Interviewer: This site on an S-adenosyl-L-methionine methyltransferase from Hyphomicrobiales mixes greasy side chains, charges and exposed strand backbone, so a binder must cover the nonpolar parts without stranding polar groups away from water.

The target sequence is: MSRLESTINRLIAQKVLLDHVATLIGAREGPVFELGLGNGRTFDHLRQIFPQRDIFAFDRSIRAHAGCIPDAEHMVVGDMRDTLRLVHPRVPGKPVLIHADMGAGDPTADLATREWLSPLVAAWAADDGYVLSDRPLELPGFAELKRPAEAPVSPHILYQKAA

The starting minibinder, of 81 residues, is: GLSFEEKIEKIKQEYKEKAKKAPKEIREEAKKIFNKLAKQFIEFAEENYEKSGKGKTSFTEENLLYLLRVNLKVFVEALLE

A model of the two together, with the target as the first chain:
Amino acid sequence: MSRLESTINRLIAQKVLLDHVATLIGAREGPVFELGLGNGRTFDHLRQIFPQRDIFAFDRSIRAHAGCIPDAEHMVVGDMRDTLRLVHPRVPGKPVLIHADMGAGDPTADLATREWLSPLVAAWAADDGYVLSDRPLELPGFAELKRPAEAPVSPHILYQKAA
Amino acid sequence: GLSFEEKIEKIKQEYKEKAKKAPKEIREEAKKIFNKLAKQFIEFAEENYEKSGKGKTSFTEENLLYLLRVNLKVFVEALLE
């Protein structure tokens, strides 16, 4: 499989999995967290599938395409170790979806991220809420959900928090 | 007028002043966070504002300063709880 083919598969998997989670959430109230903005591609998709929800994007920098940048009220800039602890005055309730796009491709860095991010994600997630992550997280009290058959192979893992 | 960096520093100091009612430990944490955020906004501006300005930017200096204010406001509120 070429790097181009691998990239296409990851993008298809992201879209398929986000669309799938949107059906699982249904009309349930709550905001969405986008952890890692990148070029803004998945944030842009989230706005389309959740047009009436608050979607808070978290990133150390804003490298997104001009049309994919969150407004100031929903763009949280900084180190997530700090910002996830400090954003609560802006967030109405707890997120029904946390999308973590945090993989660096370096095993040491990814393991370190898993250690500090996991408890913050676990604490933030709404009861019965979902976490979609591009890397494994340590989430006691969450169940790993089966992926839809149409999602191509990718490192993404879907979790749901027990009530 | 003030340079972009000077405007960022002025905003940072405004919010540090708002945080001075907090205990000393909270003020030191706020200082560290605000310095990190200001540095990140300067780096962001260097990567996006200058490059996009030649390609007709989606970011203005005003938009970046507003984004900084919104983030610092939220963090001061969280720290003072």
């Amino acid at each position: 499989m070429s790097r181009l083919e691998s990239t296409i598969n990851r993008l298809i998997a992201q879209k398929v999995l986000l669309d799938h989670v949107a059906t699982l959430i249904g009309a349930r109230e709550g905001p969405v967290f986008e952890l890692g903005l990148g070029n803004g591609r998945t944030f842009d998709h989230l706005r389309q599938i959740f047009p009436q929800r608050d979607i808070f994007a978290f990133d150390r920098s804003i490298r997104a395409h001009a049309g994919c940048i969150p407004d100031a009220e929903h763009m949280v800039v900084g180190d997530m170790r700090d910002t996830l602890r400090l954003v609560h005055p802006r967030v109405p309730g707890k997120p029904v979806l946390i999308h973590a796009d945090m993989g660096a491709g370096d095993p040491t860095a990814d393991l370190a991220t898993r250690e500090w991010l996991s408890p913050l994600v676990a604490a933030w997630a709404a009861d019965d809420g979902y976490v979609l992550s591009d890397r494994p997280l340590e989430l006691p009290g969450f169940a790993e959900l089966k992926r839809p058959a149409e999602a191509p192979v990718s490192p993404h893992i879907l979790y749901q928090k027990a009530a | 007028g003030l340079s972009f960096e000077e405007k960022i520093e002025k905003i940072k100091q405004e919010y540090k002043e708002k945080a001075k009612k907090a205990p000393k430990e909270i003020r030191e944490e706020a200082k560290k966070i605000f310095n990190k955020l200001a540095k990140q906004f300067i780096e962001f501006a260097e990567e996006n504002y200058e490059k996009s300005g030649k390609g007709k930017t989606s970011f203005t200096e005003e938009n970046l300063l507003y984004l900084l204010r919104v983030n610092l406001k939220v963090f001061v509120e969280a720290l003072l709880e």

How are candidates compared?

Designer: Each is set against the current lead, initially the starting design. Structures and effects on binding alike are computed, not measured.

Interviewer: How would Q40M change the interaction with the target?

Designer: It would weaken it greatly, the prediction says. The binder's Gln40, in helix 2, only grazes the target's Arg60, Gly78 and Asp79, and with methionine no reliable binding arrangement emerges. Those polar surroundings may prefer an amide, though such light contact hardly explains so large a loss.

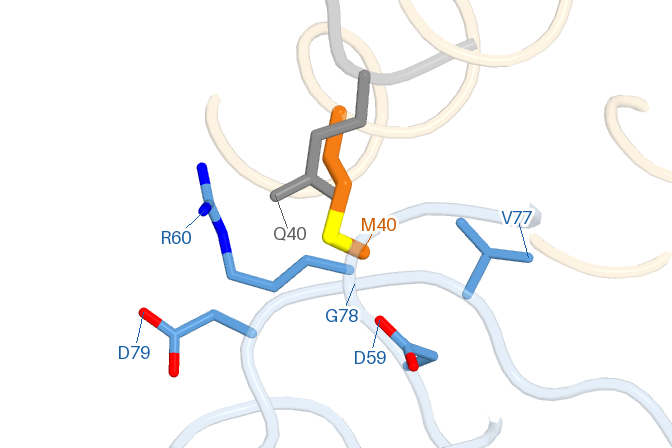
Q40M overlaid on the earlier pose near target Arg60, Gly78 and Asp79, with the old side chain gray, the new one orange and target residues blue. In every panel, a dashed line is a polar contact in that particular model; the text follows the consensus of the predictions, so the two can differ.

Interviewer: Describe the predicted binding consequence of V70F.

Designer: Decline. The binder's Val70, in helix 3, rests against the target's Ala72 and Glu73. With phenylalanine the binder's placement becomes uncertain, perhaps because the ring needs too much room.

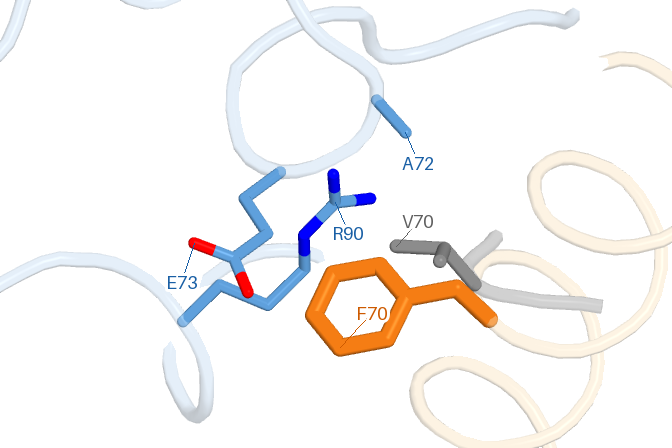
V70F beside target Ala72, Glu73 and Arg90.

Interviewer: Any binding penalty from V74Y?

Designer: None; it's a large predicted bonus. The binder's Val74, in helix 3, contacts the target's Val87, Pro89 and Arg90. Tyrosine keeps Pro89 and Arg90, and the binder's Asn71 gains a hydrogen bond to that arginine. The broad ring plausibly covers the proline better and steadies the arginine. This becomes the current lead.

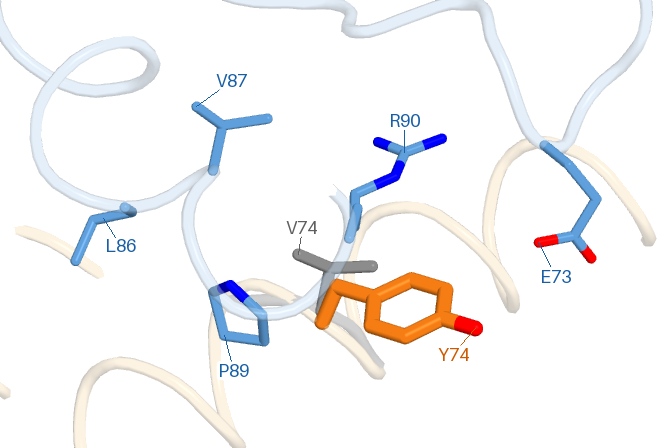
V74Y beside target Val87, Pro89 and Arg90.

Interviewer: Is N71P harmful or helpful?

Designer: Very harmful, as modelled. The binder's Asn71, in helix 3, hydrogen-bonds to the target's strand backbone at Met75 and Val77, and to Arg90. The variant has no dependable fit, probably because proline cannot supply those bonds and may also distort the helix.

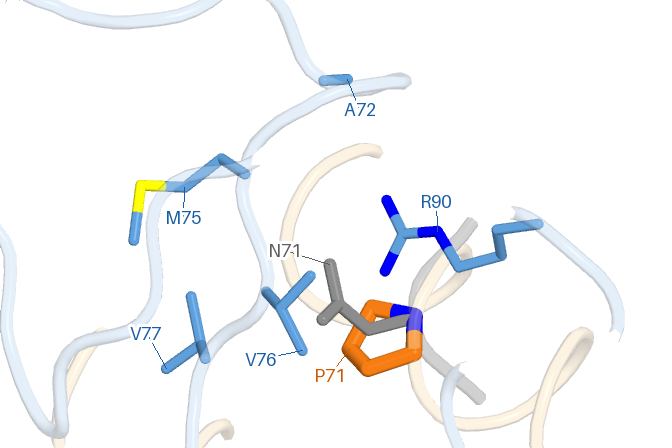
N71P overlaid on the earlier pose near target Met75, Val77 and Arg90.

Interviewer: How would V70L change the interaction?

Designer: It is expected to weaken it. Leucine meets the target's Ala72 and Glu73 just as valine does, so the contacts don't explain the drop. A longer side chain may simply fit less comfortably.

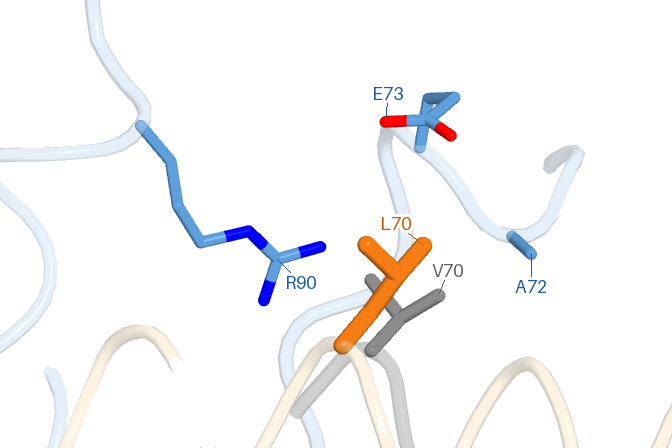
V70L beside target Ala72 and Glu73.

Interviewer: What is predicted for N71I?

Designer: Decline, and a steep one. Isoleucine is near asparagine in size, but its side chain cannot hydrogen-bond to the target's strand or Arg90, and the binder finds no convincing position. That suggests the amide itself matters.

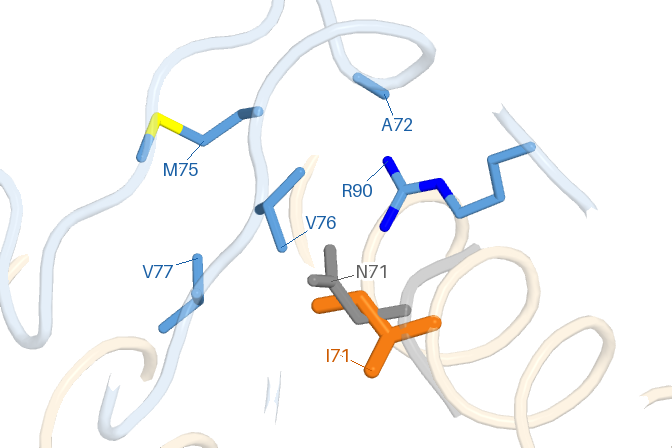
N71I beside target Met75, Val77 and Arg90.

Interviewer: Any binding penalty from A78I?

Designer: Yes, a heavy predicted penalty. The binder's Ala78, in helix 3, tucks against the target's Leu86 and Pro89. Isoleucine leaves the complex ill-defined, presumably because a branched side chain crowds a space suited to a methyl group.

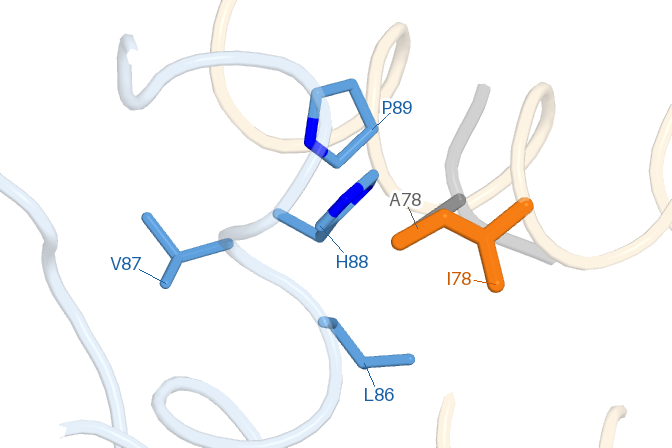
A78I beside target Leu86 and Pro89.

Interviewer: Is F59L harmful or helpful?

Designer: Neither, apparently, in the prediction. The binder's loop residue Phe59 lies against the target's Ile62 and Ile69, and leucine reaches both, so an aromatic ring seems optional. The current lead keeps phenylalanine.

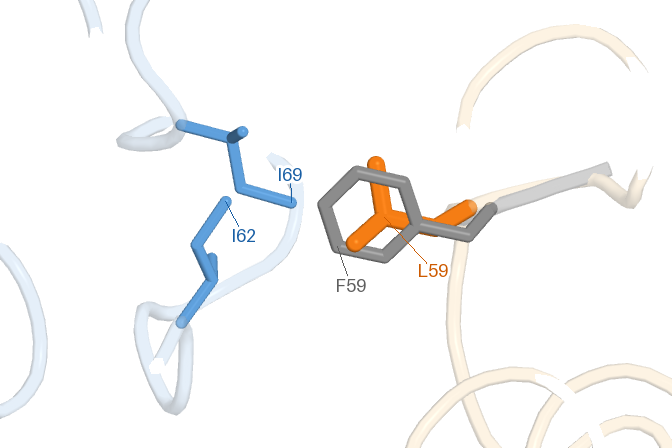
F59L beside target Ile62 and Ile69.

Interviewer: What would L37K do to the interaction?

Designer: It would sharply weaken modelled binding. The binder's Leu37, in helix 2, touches the target's Asp82. Lysine could in principle pair with that acid, yet no trustworthy complex results. The position may be too enclosed for a charge.

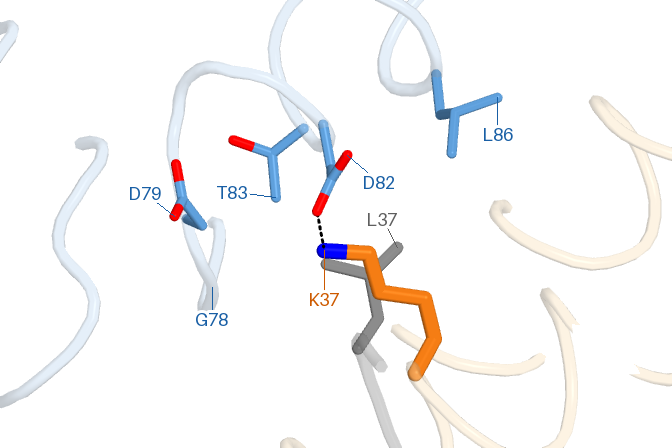
L37K beside target Asp79, Asp82 and Leu86.

Interviewer: A verdict on the computed consequence of F44D?

Designer: Improvement. The binder's Phe44, in helix 2, contacts the target's Ser61 and Ile62, while aspartate retains only Ser61. Those contacts don't account for the gain, although a negative charge may suit a target loop carrying Arg60 and Arg63. The current lead is now V74Y+F44D.

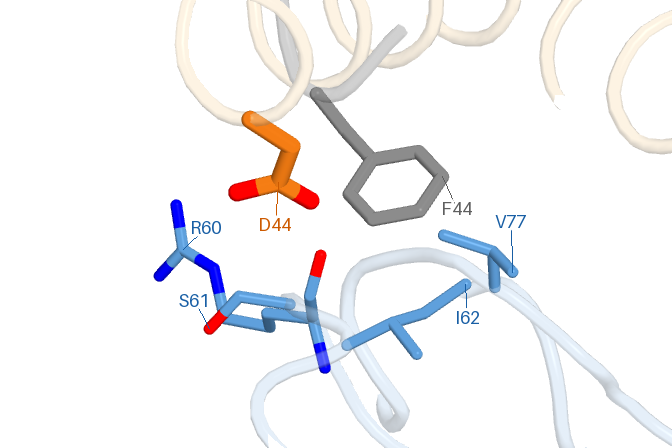
F44D beside target Arg60, Ser61 and Ile62.

Interviewer: Does V70K carry a binding penalty?

Designer: Yes, a severe one is predicted. Lysine forms a salt bridge with the target's Glu73 but gives up valine's close fit against Ala72 and Glu73. The charge pair seemingly cannot repay the lost packing.

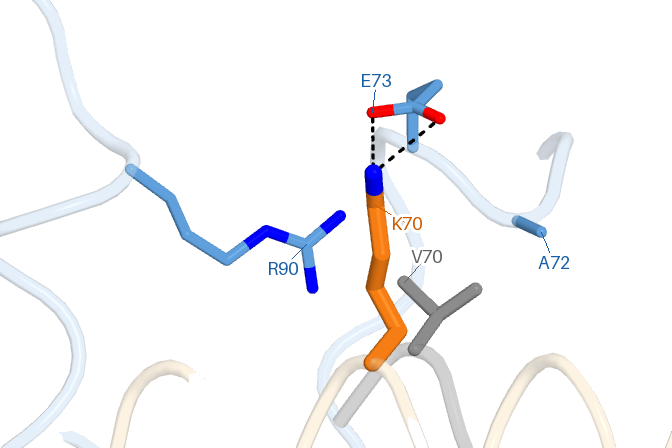
V70K beside target Ala72 and Glu73.

Interviewer: Does F59V harm or help?

Designer: It harms predicted binding considerably. Valine loses the target's Ile62 and only brushes Ile69, although the binder's Leu67 picks up contact with Ile62. Since leucine is tolerated at position 59, valine is probably too short.

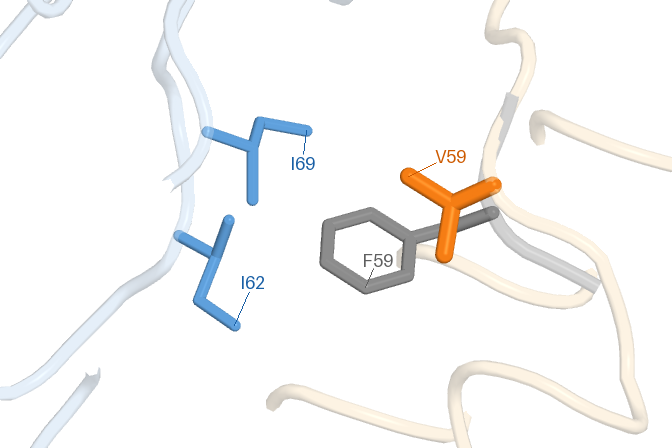
F59V beside target Ile62 and Ile69.

Interviewer: How would F41Y change the interaction?

Designer: It likely wouldn't, going by the model. At binder position 41, in helix 2, either ring sits against the target's Val77, and the added hydroxyl gains no evident partner. Phenylalanine stays.

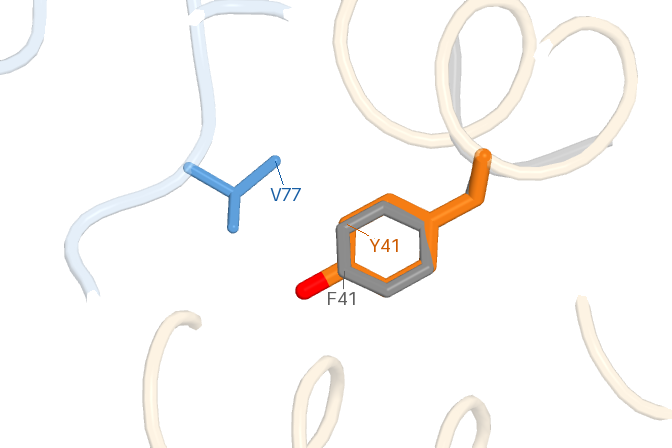
F41Y beside target Val77.

Interviewer: Sum up the prediction for L37R.

Designer: Decline, by a wide margin. In the current lead, Leu37 leans on the target's Val77, and with arginine the binder cannot be reliably placed. As with lysine, a long, charged side chain appears unsuited to this packing role.

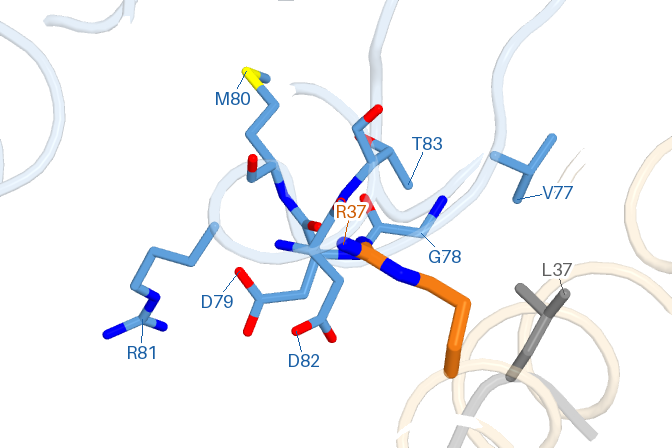
L37R overlaid on the earlier pose near target Val77, Asp79 and Asp82.

Interviewer: Any penalty from V70N?

Designer: Yes, a large computed penalty. Asparagine only skims the target's Ala72 and Glu73, and the binder's Asn71 loses its hydrogen bond to the target's Arg90. Modest size alone seems insufficient; the side chain apparently must be nonpolar too.

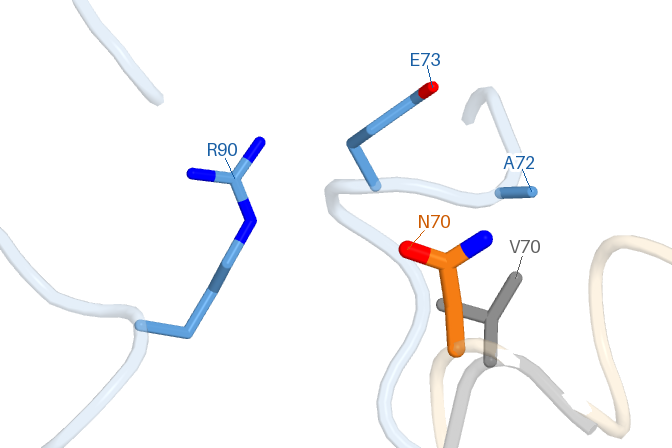
V70N beside target Ala72, Glu73 and Arg90.

Interviewer: Is L67Y harmful or helpful?

Designer: Helpful, according to the prediction. The binder's Leu67, in helix 3, contacts the target's Ala72, Met75 and Val77. Tyrosine gives up Val77 but extends to the target's Ile62, Ile69 and Asp71, and hydrogen-bonds to the backbone of Pro70. A ring with a polar tip probably suits this mix of greasy side chains and exposed backbone. The mutation joins the current lead.

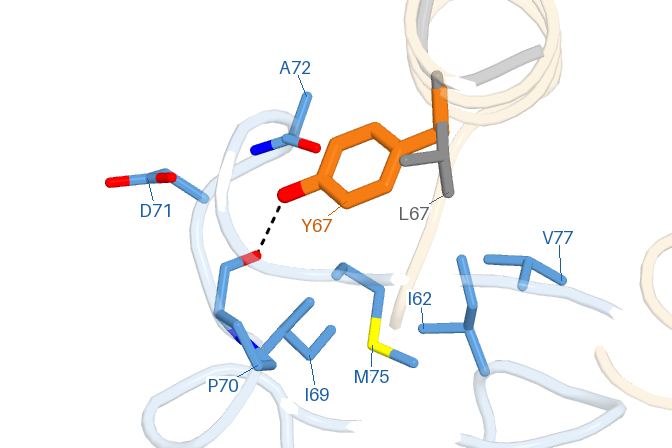
L67Y beside target Ile62, Ile69, Pro70 and Met75.

Interviewer: How would N71Y change the interaction?

Designer: It is predicted to weaken it greatly. Tyrosine still touches the target's Val77 and bonds to its backbone, but loses the bonds to Met75 and Arg90. Elsewhere, binder Lys36 gains packing against target Asp82, and binder Gln40 a hydrogen bond to the backbone of target Asp79. However, binder Glu29 loses its salt bridge with target Arg85, and binder Ile33 leaves target Asp82 and Leu86. The bulky ring may shift how the binder sits, and asparagine stays.

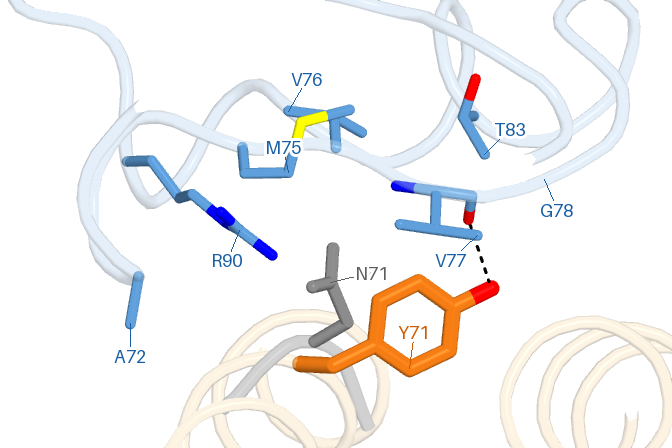
N71Y beside target Met75, Val77 and Arg90.

Interviewer: Which candidate ranks highest overall?

Designer: V74Y+F44D+L67Y, which is predicted to bind far better than the start, with a confidently modelled interface.

Its sequence is: GLSFEEKIEKIKQEYKEKAKKAPKEIREEAKKIFNKLAKQFIEDAEENYEKSGKGKTSFTEENLLYYLRVNLKYFVEALLE

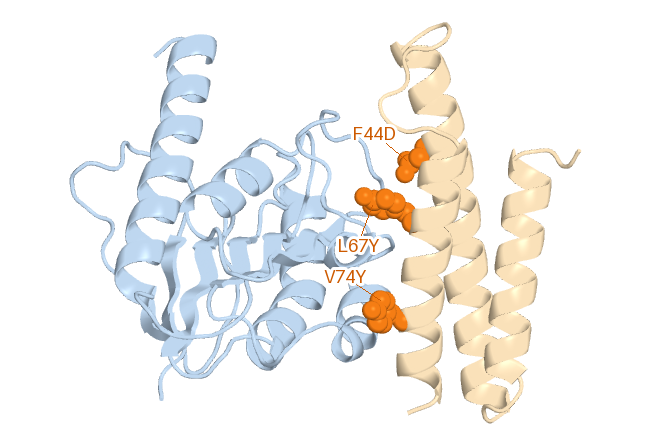
The whole final complex, with the target pale blue, the binder pale orange and the side chains of V74Y+F44D+L67Y as orange spheres.

Interviewer: What does this target want from a binder?

Designer: The predictions favor an asparagine at binder position 71, bonding to the target's strand backbone, flanked by tyrosines at 67 and 74. In the final model, Tyr67 reaches the target loop around Pro70, while Tyr74 lies against target Arg90 and hydrogen-bonds to Glu73. Aspartate is preferred over phenylalanine at binder position 44, where that model shows a salt bridge to target Arg63 and a hydrogen bond to the Ile62 backbone.

Around these, the favored binder has nonpolar side chains matched to their spaces: compact valine at 70, small alanine at 78, leucine at 37 and something with leucine's or phenylalanine's reach at 59. Phenylalanine or tyrosine serves at 41. Its Glu29 and Lys36 supply salt bridges, and Ile33, Phe75 and Leu79 cover the target's Leu86, though no candidate tests those positions.

The predictions argue against replacing the binder's Asn71, adding bulk at 70 or 78, shortening 59 to valine, or putting methionine at 40, a positive charge at 37 or a polar side chain at 70, even with an opposite charge nearby.